The starting design is an 88-residue minibinder that sits against its target, the quinol monooxygenase YgiN from Actinomycetota, mainly through its second and third helices and the loop after the third.

Target sequence: MHVMIRSKVGAEHVERSLELLREVYAELDRVRPERLRYASYQLDDKVTFVAFAEMDGPEVLRPLEAFQRYRAALDEFCEDPPELTMLDEVGSYGFR

Starting binder: MTFKEAYELLEEFFSKYPKVKKYAKRALEFLEEAAENGEFEEELKENPELFRELLNHLKGAMYNMLASKKYKEVGEKFKKVVELVENS

Structure prediction before any mutation:
Amino acid sequence: MHVMIRSKVGAEHVERSLELLREVYAELDRVRPERLRYASYQLDDKVTFVAFAEMDGPEVLRPLEAFQRYRAALDEFCEDPPELTMLDEVGSYGFR
Amino acid sequence: MTFKEAYELLEEFFSKYPKVKKYAKRALEFLEEAAENGEFEEELKENPELFRELLNHLKGAMYNMLASKKYKEVGEKFKKVVELVENS
Repeated sequence: MHVMIRSKVGAEHVERSLELLREVYAELDRVRPERLRYASYQLDDKVTFVAFAEMDGPEVLRPLEAFQRYRAALDEFCEDPPELTMLDEVGSYGFR
Repeated sequence: MTFKEAYELLEEFFSKYPKVKKYAKRALEFLEEAAENGEFEEELKENPELFRELLNHLKGAMYNMLASKKYKEVGEKFKKVVELVENS
């Protein structure tokens, strides 16, 4: 499945969100879960984050403790919860 | 199933599981807008574009819960509600 996750945090939470997100990528580099591709981007407004995930299902994310901490923090940092949108992949190039 | 019946299923579910209602904010807003536009008594299957939009919001909420270690079990229960709406 392919999904886009859009999150908007309060400006006072941006630095903490980036710190938690760095911990997520440190975990991913260490654990190297098979059948997960994940990329995160910060928009030019600094408060909006967009992530893309390719995975067999959302259960791949449950054992990732840094991801669970990041997700739990977003419940507090976002006025509106992160929005997950289902995608149909059209193509990709050069993502590494 | 009508838009009203879908809304009632969601409100019944979230009366039991209020902590996860926030993940369905988009779906509930979509249904409230349908009510304001006079569409609440219409059948979902007779409005295929609106039906697909509703299902996308419901699936987004469902997968958000299912990705969570904390809300896994509630997410599995919500999945049954989404399947009921989808197969209506």

Helix 2 lies along the target's Asp80, Pro81 and Glu83. On helix 3, the binder's Tyr63 rests on a hydrophobic patch formed by target Met1, Pro58, Leu84 and Met86. The following loop and helix 4 face target Arg62, Gln68 and Arg71. From here on, residues belong to the binder unless labelled as the target's.

All structures and binding effects are computed rather than measured. Each round modifies the parent sequence, meaning the best design so far.

## Round 1: Met65 and Lys72

Q: Is the M65L/K72Y version a better binder than the parent sequence?

A: Yes, it is predicted to be better. Lys72 holds a positive charge close to target Arg62, while tyrosine keeps the packing without that repulsion, a plausible source of the gain. Leu65, like the methionine, only grazes target Arg71. Neither change is tested alone, and both are carried forward.

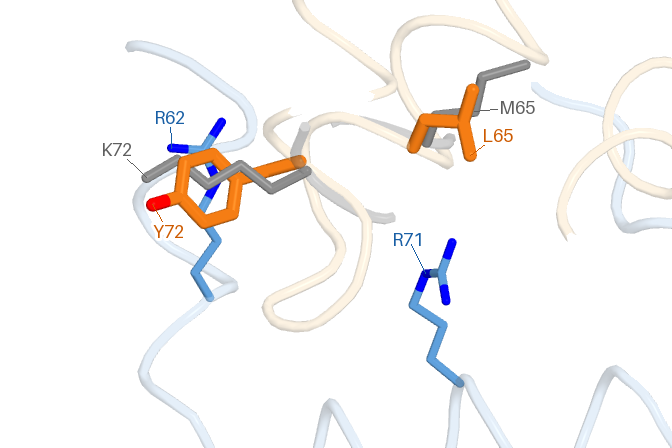
M65L/K72Y near target Arg62 and Arg71, with old side chains gray, new ones orange and target residues blue. The close-ups each come from a single predicted structure, whose polar contacts are dashed; the text goes by what most predictions agree on, which may be fewer bonds.

## Round 2: Asn64

Q: Would I regret ordering N64S?

A: Not really; predicted binding is about the same. Serine loses the side-chain hydrogen bond to target Arg71 but keeps the backbone one, which may be enough here. Asn64 stays.

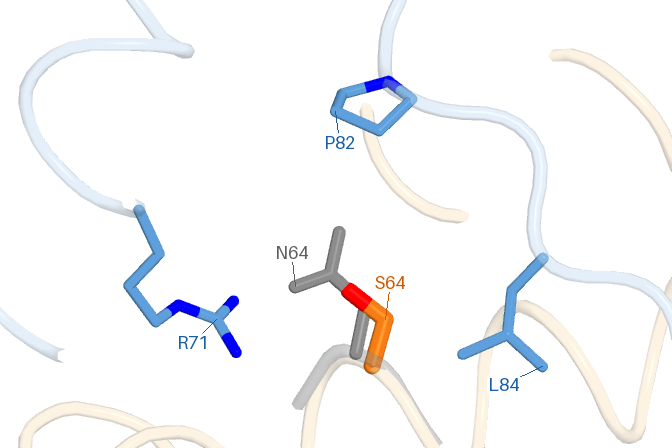
N64S with target Arg71, Pro82 and Leu84.

## Round 3: Tyr63 and Tyr72

Q: Does Y63A/Y72D raise, lower or preserve binding?

A: It preserves it in the model. Ala63 still touches target Pro58 but no longer reaches target Met1 or Met86. Asp72 packs against target Arg62, where its negative charge might offset that loss. Both tyrosines stay.

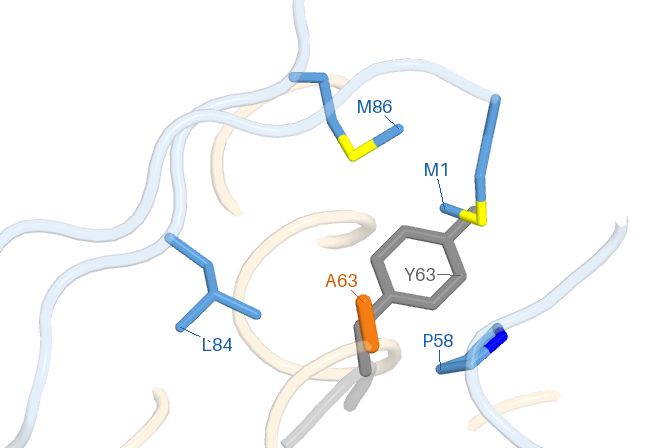
Y63A with target Met1, Pro58, Leu84 and Met86.

## Round 4: Lys69

Q: How does K69N rate: better, worse or equivalent?

A: Better, by prediction. Lysine in this loop contacts only target Gln68. Asparagine keeps those contacts, packs against target Arg62 and hydrogen-bonds to both that arginine's side chain and its backbone. A short, neutral amide seems well suited to bridging the two target residues. K69N joins the parent sequence.

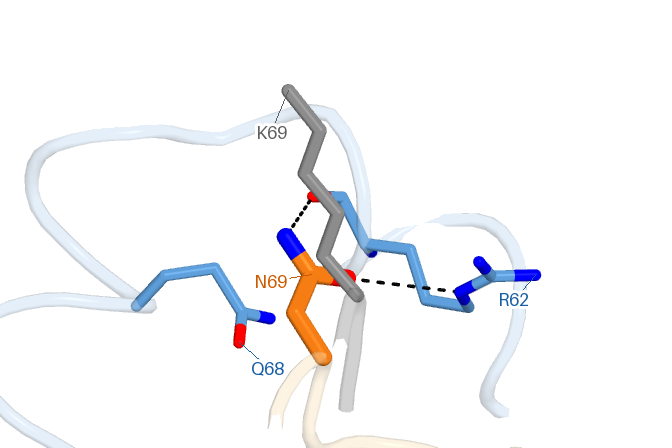
K69N with target Arg62 and Gln68.

## Round 5: Tyr23 and Asn69

Q: True or false: Y23N/N69P changes binding very little.

A: True, as modelled. Asn23 gives up the tyrosine's hydrogen bonds to target Arg71 and Asp75. Pro69 loses the bonds to target Arg62 but packs against target Gln68, Arg71 and Ala72. That packing and new salt bridges elsewhere may compensate. Neither change is kept.

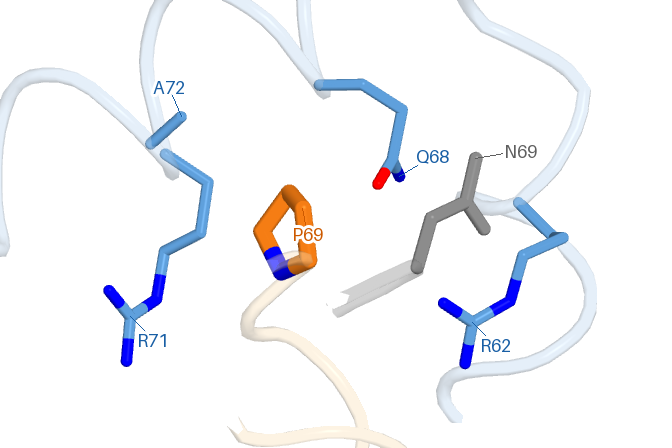
N69P with target Arg62, Gln68, Arg71 and Ala72.

## Round 6: Lys25 and Asn56

Q: Tighter or looser after K25N/N56L?

A: Neither, the model suggests. Asn25 loses the lysine's faint contact with target Asp80. Leu56 packs against target Met86, which asparagine only brushes, but Lys59 lets go of that methionine, so one contact may simply replace another. The parent sequence stands.

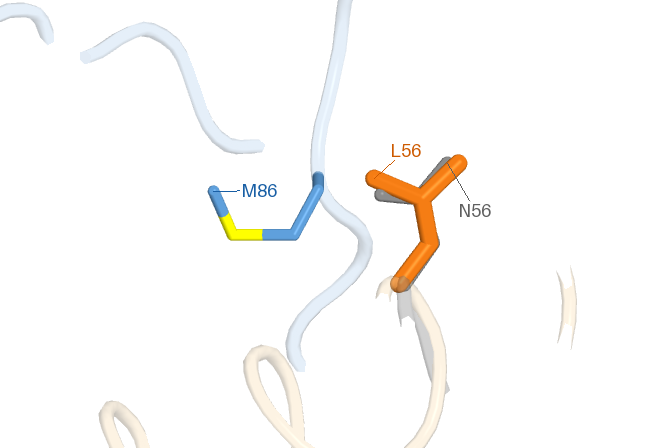
N56L with target Met86.

## Round 7: Asn56 and Ser68

Q: Does N56E/S68N make a better binder than the parent sequence?

A: No, it is predicted to be poorer. Glu56 finds no stable contact, while Asn68 packs against target Arg71 as serine does. Lys59 and Asn64 lose their packing on target Met86 and Leu84, so a disturbed hydrophobic patch could be the cause. Both changes are dropped.

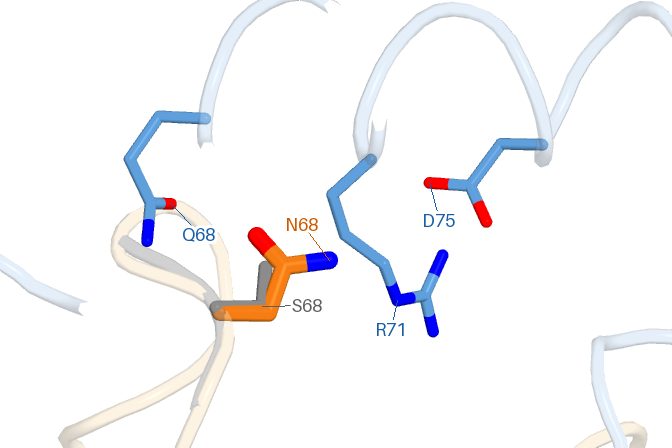
S68N with target Gln68, Arg71 and Asp75.

## Round 8: Ala67 and Asn69

Q: Is A67E/N69E an order I would regret?

A: Probably; predicted binding gets worse. Glu67 adds a salt bridge to target Arg71, but also pushes in among target Pro58, Leu61 and Phe67, a greasy setting that may penalize a charge. Glu69 loses the asparagine's hold on target Arg62. Either could contribute, and neither is kept.

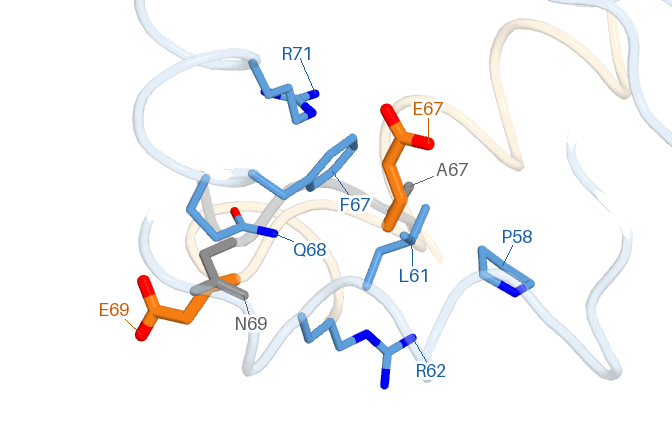
A67E/N69E with target Pro58, Leu61, Arg62, Phe67, Gln68 and Arg71.

## Round 9: Asn64 and Asn69

Q: Is binding raised, lowered or preserved by N64G/N69D?

A: Lowered, in the prediction. Gly64 keeps only a backbone bond to target Arg71, losing contact with target Pro82 and Leu84, and glycine tends to destabilize helices. Asp69 has asparagine's shape but lacks its hydrogen-bond donor, and it no longer engages target Arg62. The blame cannot be divided, and both asparagines stay.

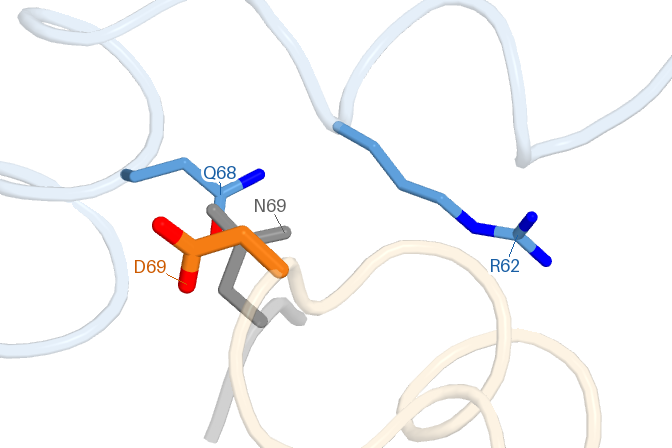
N69D with target Arg62 and Gln68.

## Round 10: Asn56

Q: Is N56D better, worse or equivalent?

A: Equivalent, as computed. Aspartate, like asparagine, hardly reaches target Met86, so a negative charge seems tolerable at this edge. The change is set aside.

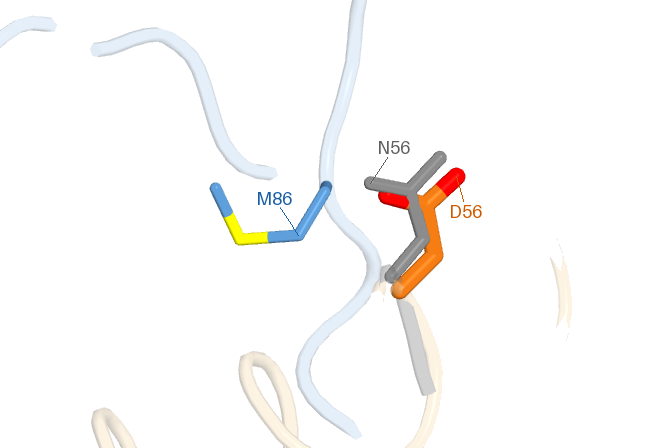
N56D with target Met86.

## Round 11: Lys45

Q: True or false: K45E makes little difference to binding.

A: True, according to the model. Neither side chain at this loop position makes lasting contact with the target, which probably explains why reversing the charge does so little. Lys45 stays.

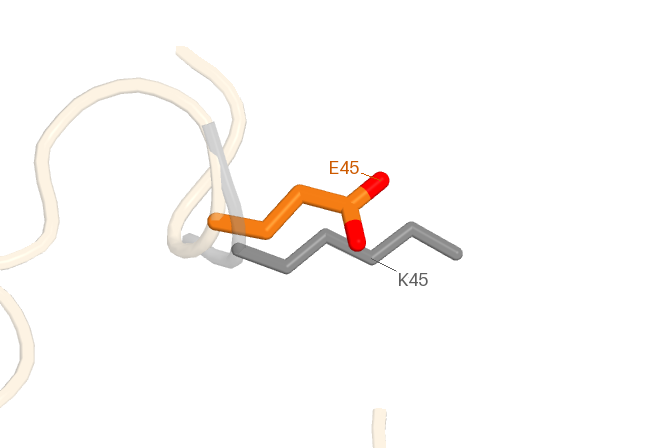
K45E, with no target residue close enough to draw.

## Round 12: Lys22 and Asn69

Q: Does K22D/N69E tighten or loosen binding?

A: Neither, by prediction. Asp22 packs against target Pro81 as lysine does, while Glu69 again loses target Arg62. Leu66 gains a backbone bond to that arginine and Ala67 touches target Leu61, though it is unclear what makes up for the loss. The pair is not adopted.

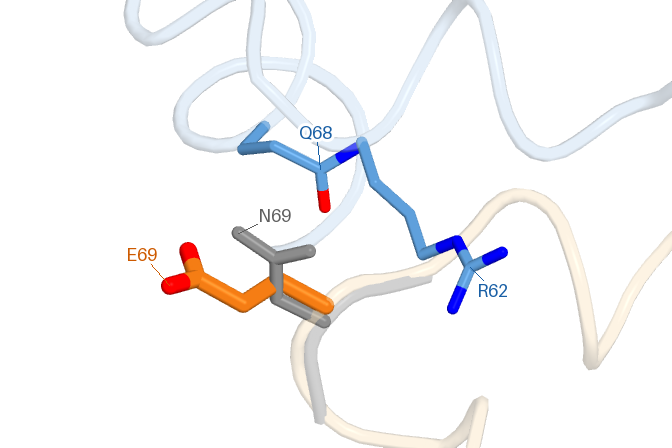
N69E with target Arg62 and Gln68.

## Round 13: Tyr23 and Leu66

Q: Does Y23T/L66F outdo the parent sequence?

A: No, they are predicted to be on par. Thr23 loses target Arg71 and Asp75 and only skims target Pro81. Phe66 covers target Pro58 as leucine does. New salt bridges from Lys22 and Lys25 to target Asp80 may balance things. Neither change is kept.

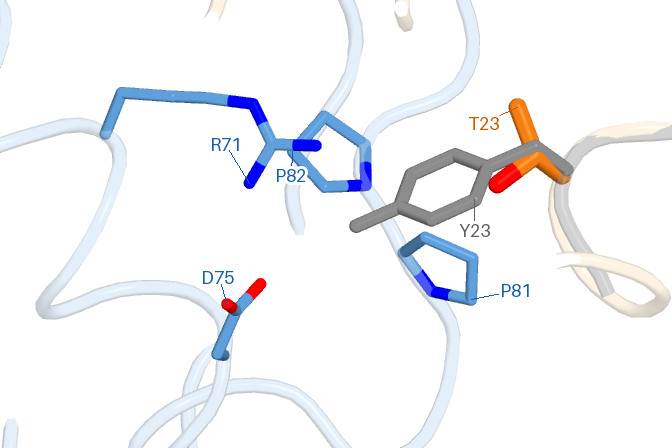
Y23T with target Arg71, Asp75, Pro81 and Pro82.

## Round 14: Tyr63 and Asn64

Q: Would ordering Y63F/N64E be cause for regret?

A: Not really; modelled binding holds level. Without the hydroxyl, Phe63 reaches further across the hydrophobic patch, adding target Val3, Met55 and Leu61. Glu64 trades hydrogen bonds to target Arg71 and Pro82 for a salt bridge with that arginine. The wider packing brings no net gain in this pair, so the parent sequence stands.

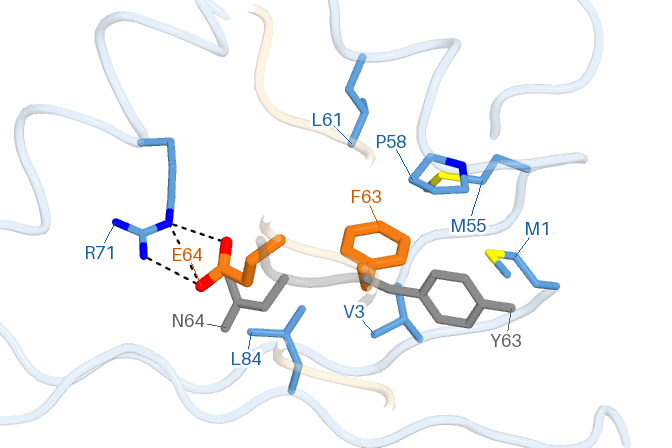
Y63F/N64E with target Met1, Val3, Met55, Pro58, Leu61, Arg71 and Leu84.

## Round 15: Lys79

Q: Does K79E raise binding, lower it or preserve it?

A: It is expected to preserve it. This helix 4 position has no consistent target contact with either charge, and Lys79 remains.

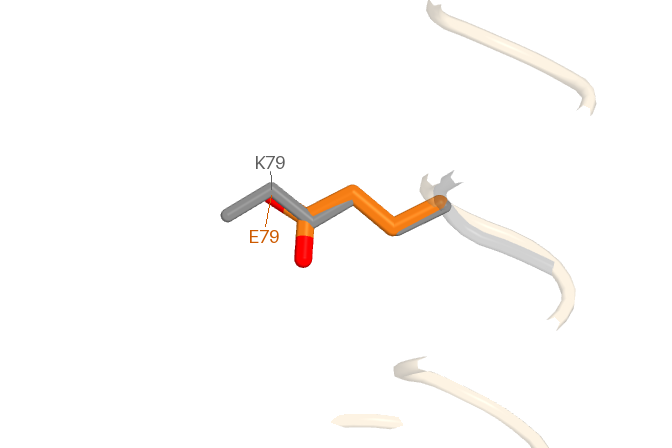
K79E, with no target residue near enough to show.

## Round 16: Tyr23

Q: What is the verdict on Y23F: better, worse or equivalent?

A: Equivalent, in the model. Phenylalanine keeps the packing against target Arg71 and Pro81 but loses the hydrogen bonds to target Arg71 and Asp75. Those bonds apparently add little, perhaps because water can serve equally well. Tyr23 stays.

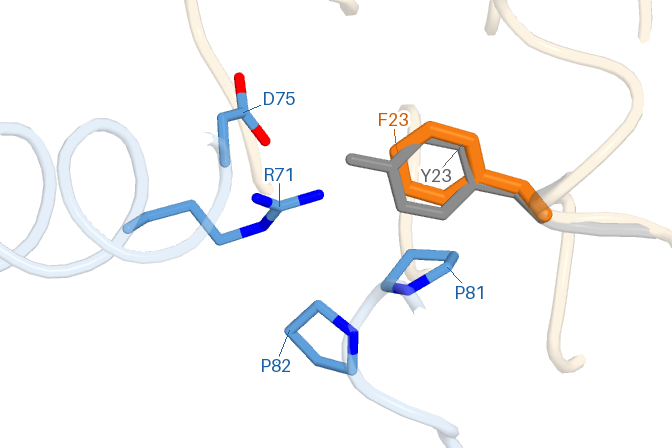
Y23F with target Arg71, Asp75, Pro81 and Pro82.

## Round 17: Lys22 and Glu53

Q: True or false: K22G/E53R leaves binding much as it is.

A: False; predicted binding improves. Gly22 gives up most of the lysine's contact with target Pro81, and position 53 on helix 3 has no steady contact before or after. Lys25 gains a salt bridge to target Asp80, but that also appears in variants that do not improve, so the contacts do not explain this result. Both changes are carried forward.

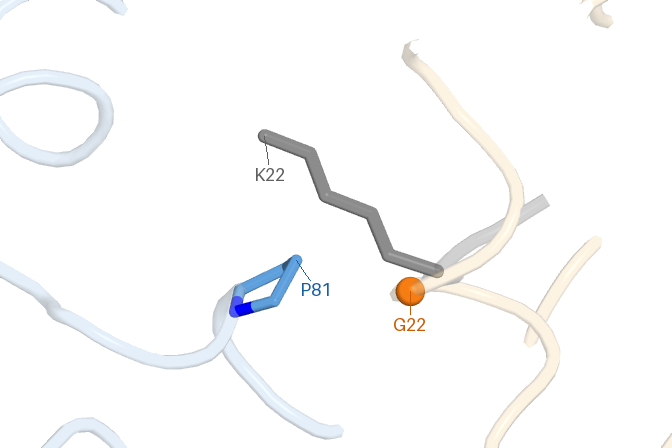
K22G with target Pro81.

## Round 18: Asn69

Q: Tighter or looser with N69Q?

A: Looser, the model predicts. Glutamine keeps the contacts with target Gln68 but loses those with target Arg62, and Tyr71 comes away from target Asp75. The same amide on a longer side chain seems unable to take up asparagine's position. Asn69 stays.

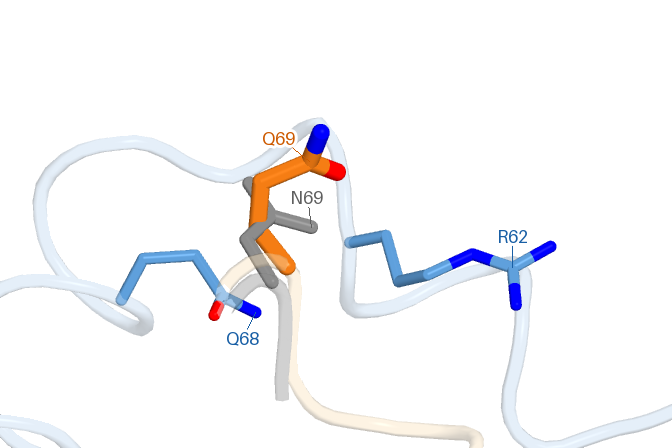
N69Q with target Arg62 and Gln68.

## What the target wants

The best design comes from round 17 and carries K22G/E53R/M65L/K69N/K72Y. It is predicted to bind far better than the starting design, with a confidently modelled interface.

Final binder: MTFKEAYELLEEFFSKYPKVKGYAKRALEFLEEAAENGEFEEELKENPELFRRLLNHLKGAMYNLLASNKYYEVGEKFKKVVELVENS

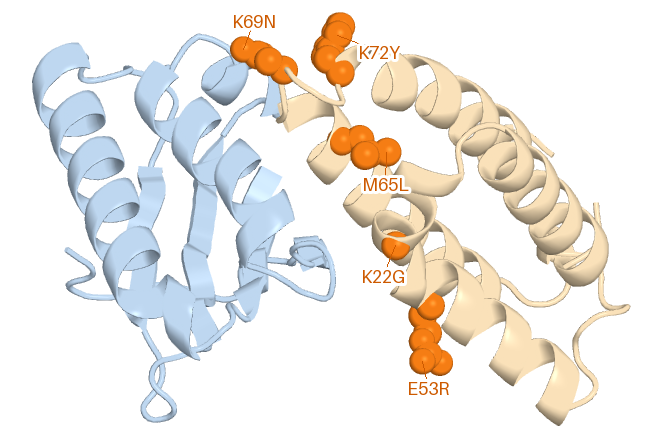
The final complex, with the target pale blue, the binder pale orange and side chains that differ from the start as orange spheres.

The predictions most clearly favor asparagine at binder position 69, bridging target Arg62 and Gln68. Lysine and glutamine do worse there, while proline and glutamate break even only alongside other changes. A neutral or acidic residue at position 72 appears to suit target Arg62 better than lysine, although this is never tested alone.

Tyr63 and Leu66 cover the target's hydrophobic patch, Tyr23 and Asn64 hold target Arg71, and Lys25, Arg26 and Lys70 pair with target Asp80, Glu83 and Asp75. Positions 23, 63 and 64 tolerate several side chains, and charge reversals at 45 and 79 do little.

The predictions argue for caution with glutamate at 67, glycine at 64 and the N56E/S68N pair, though each is seen only in a double change. Overall, they favor a short, well-placed amide in the loop and keeping positive charge away from target Arg62.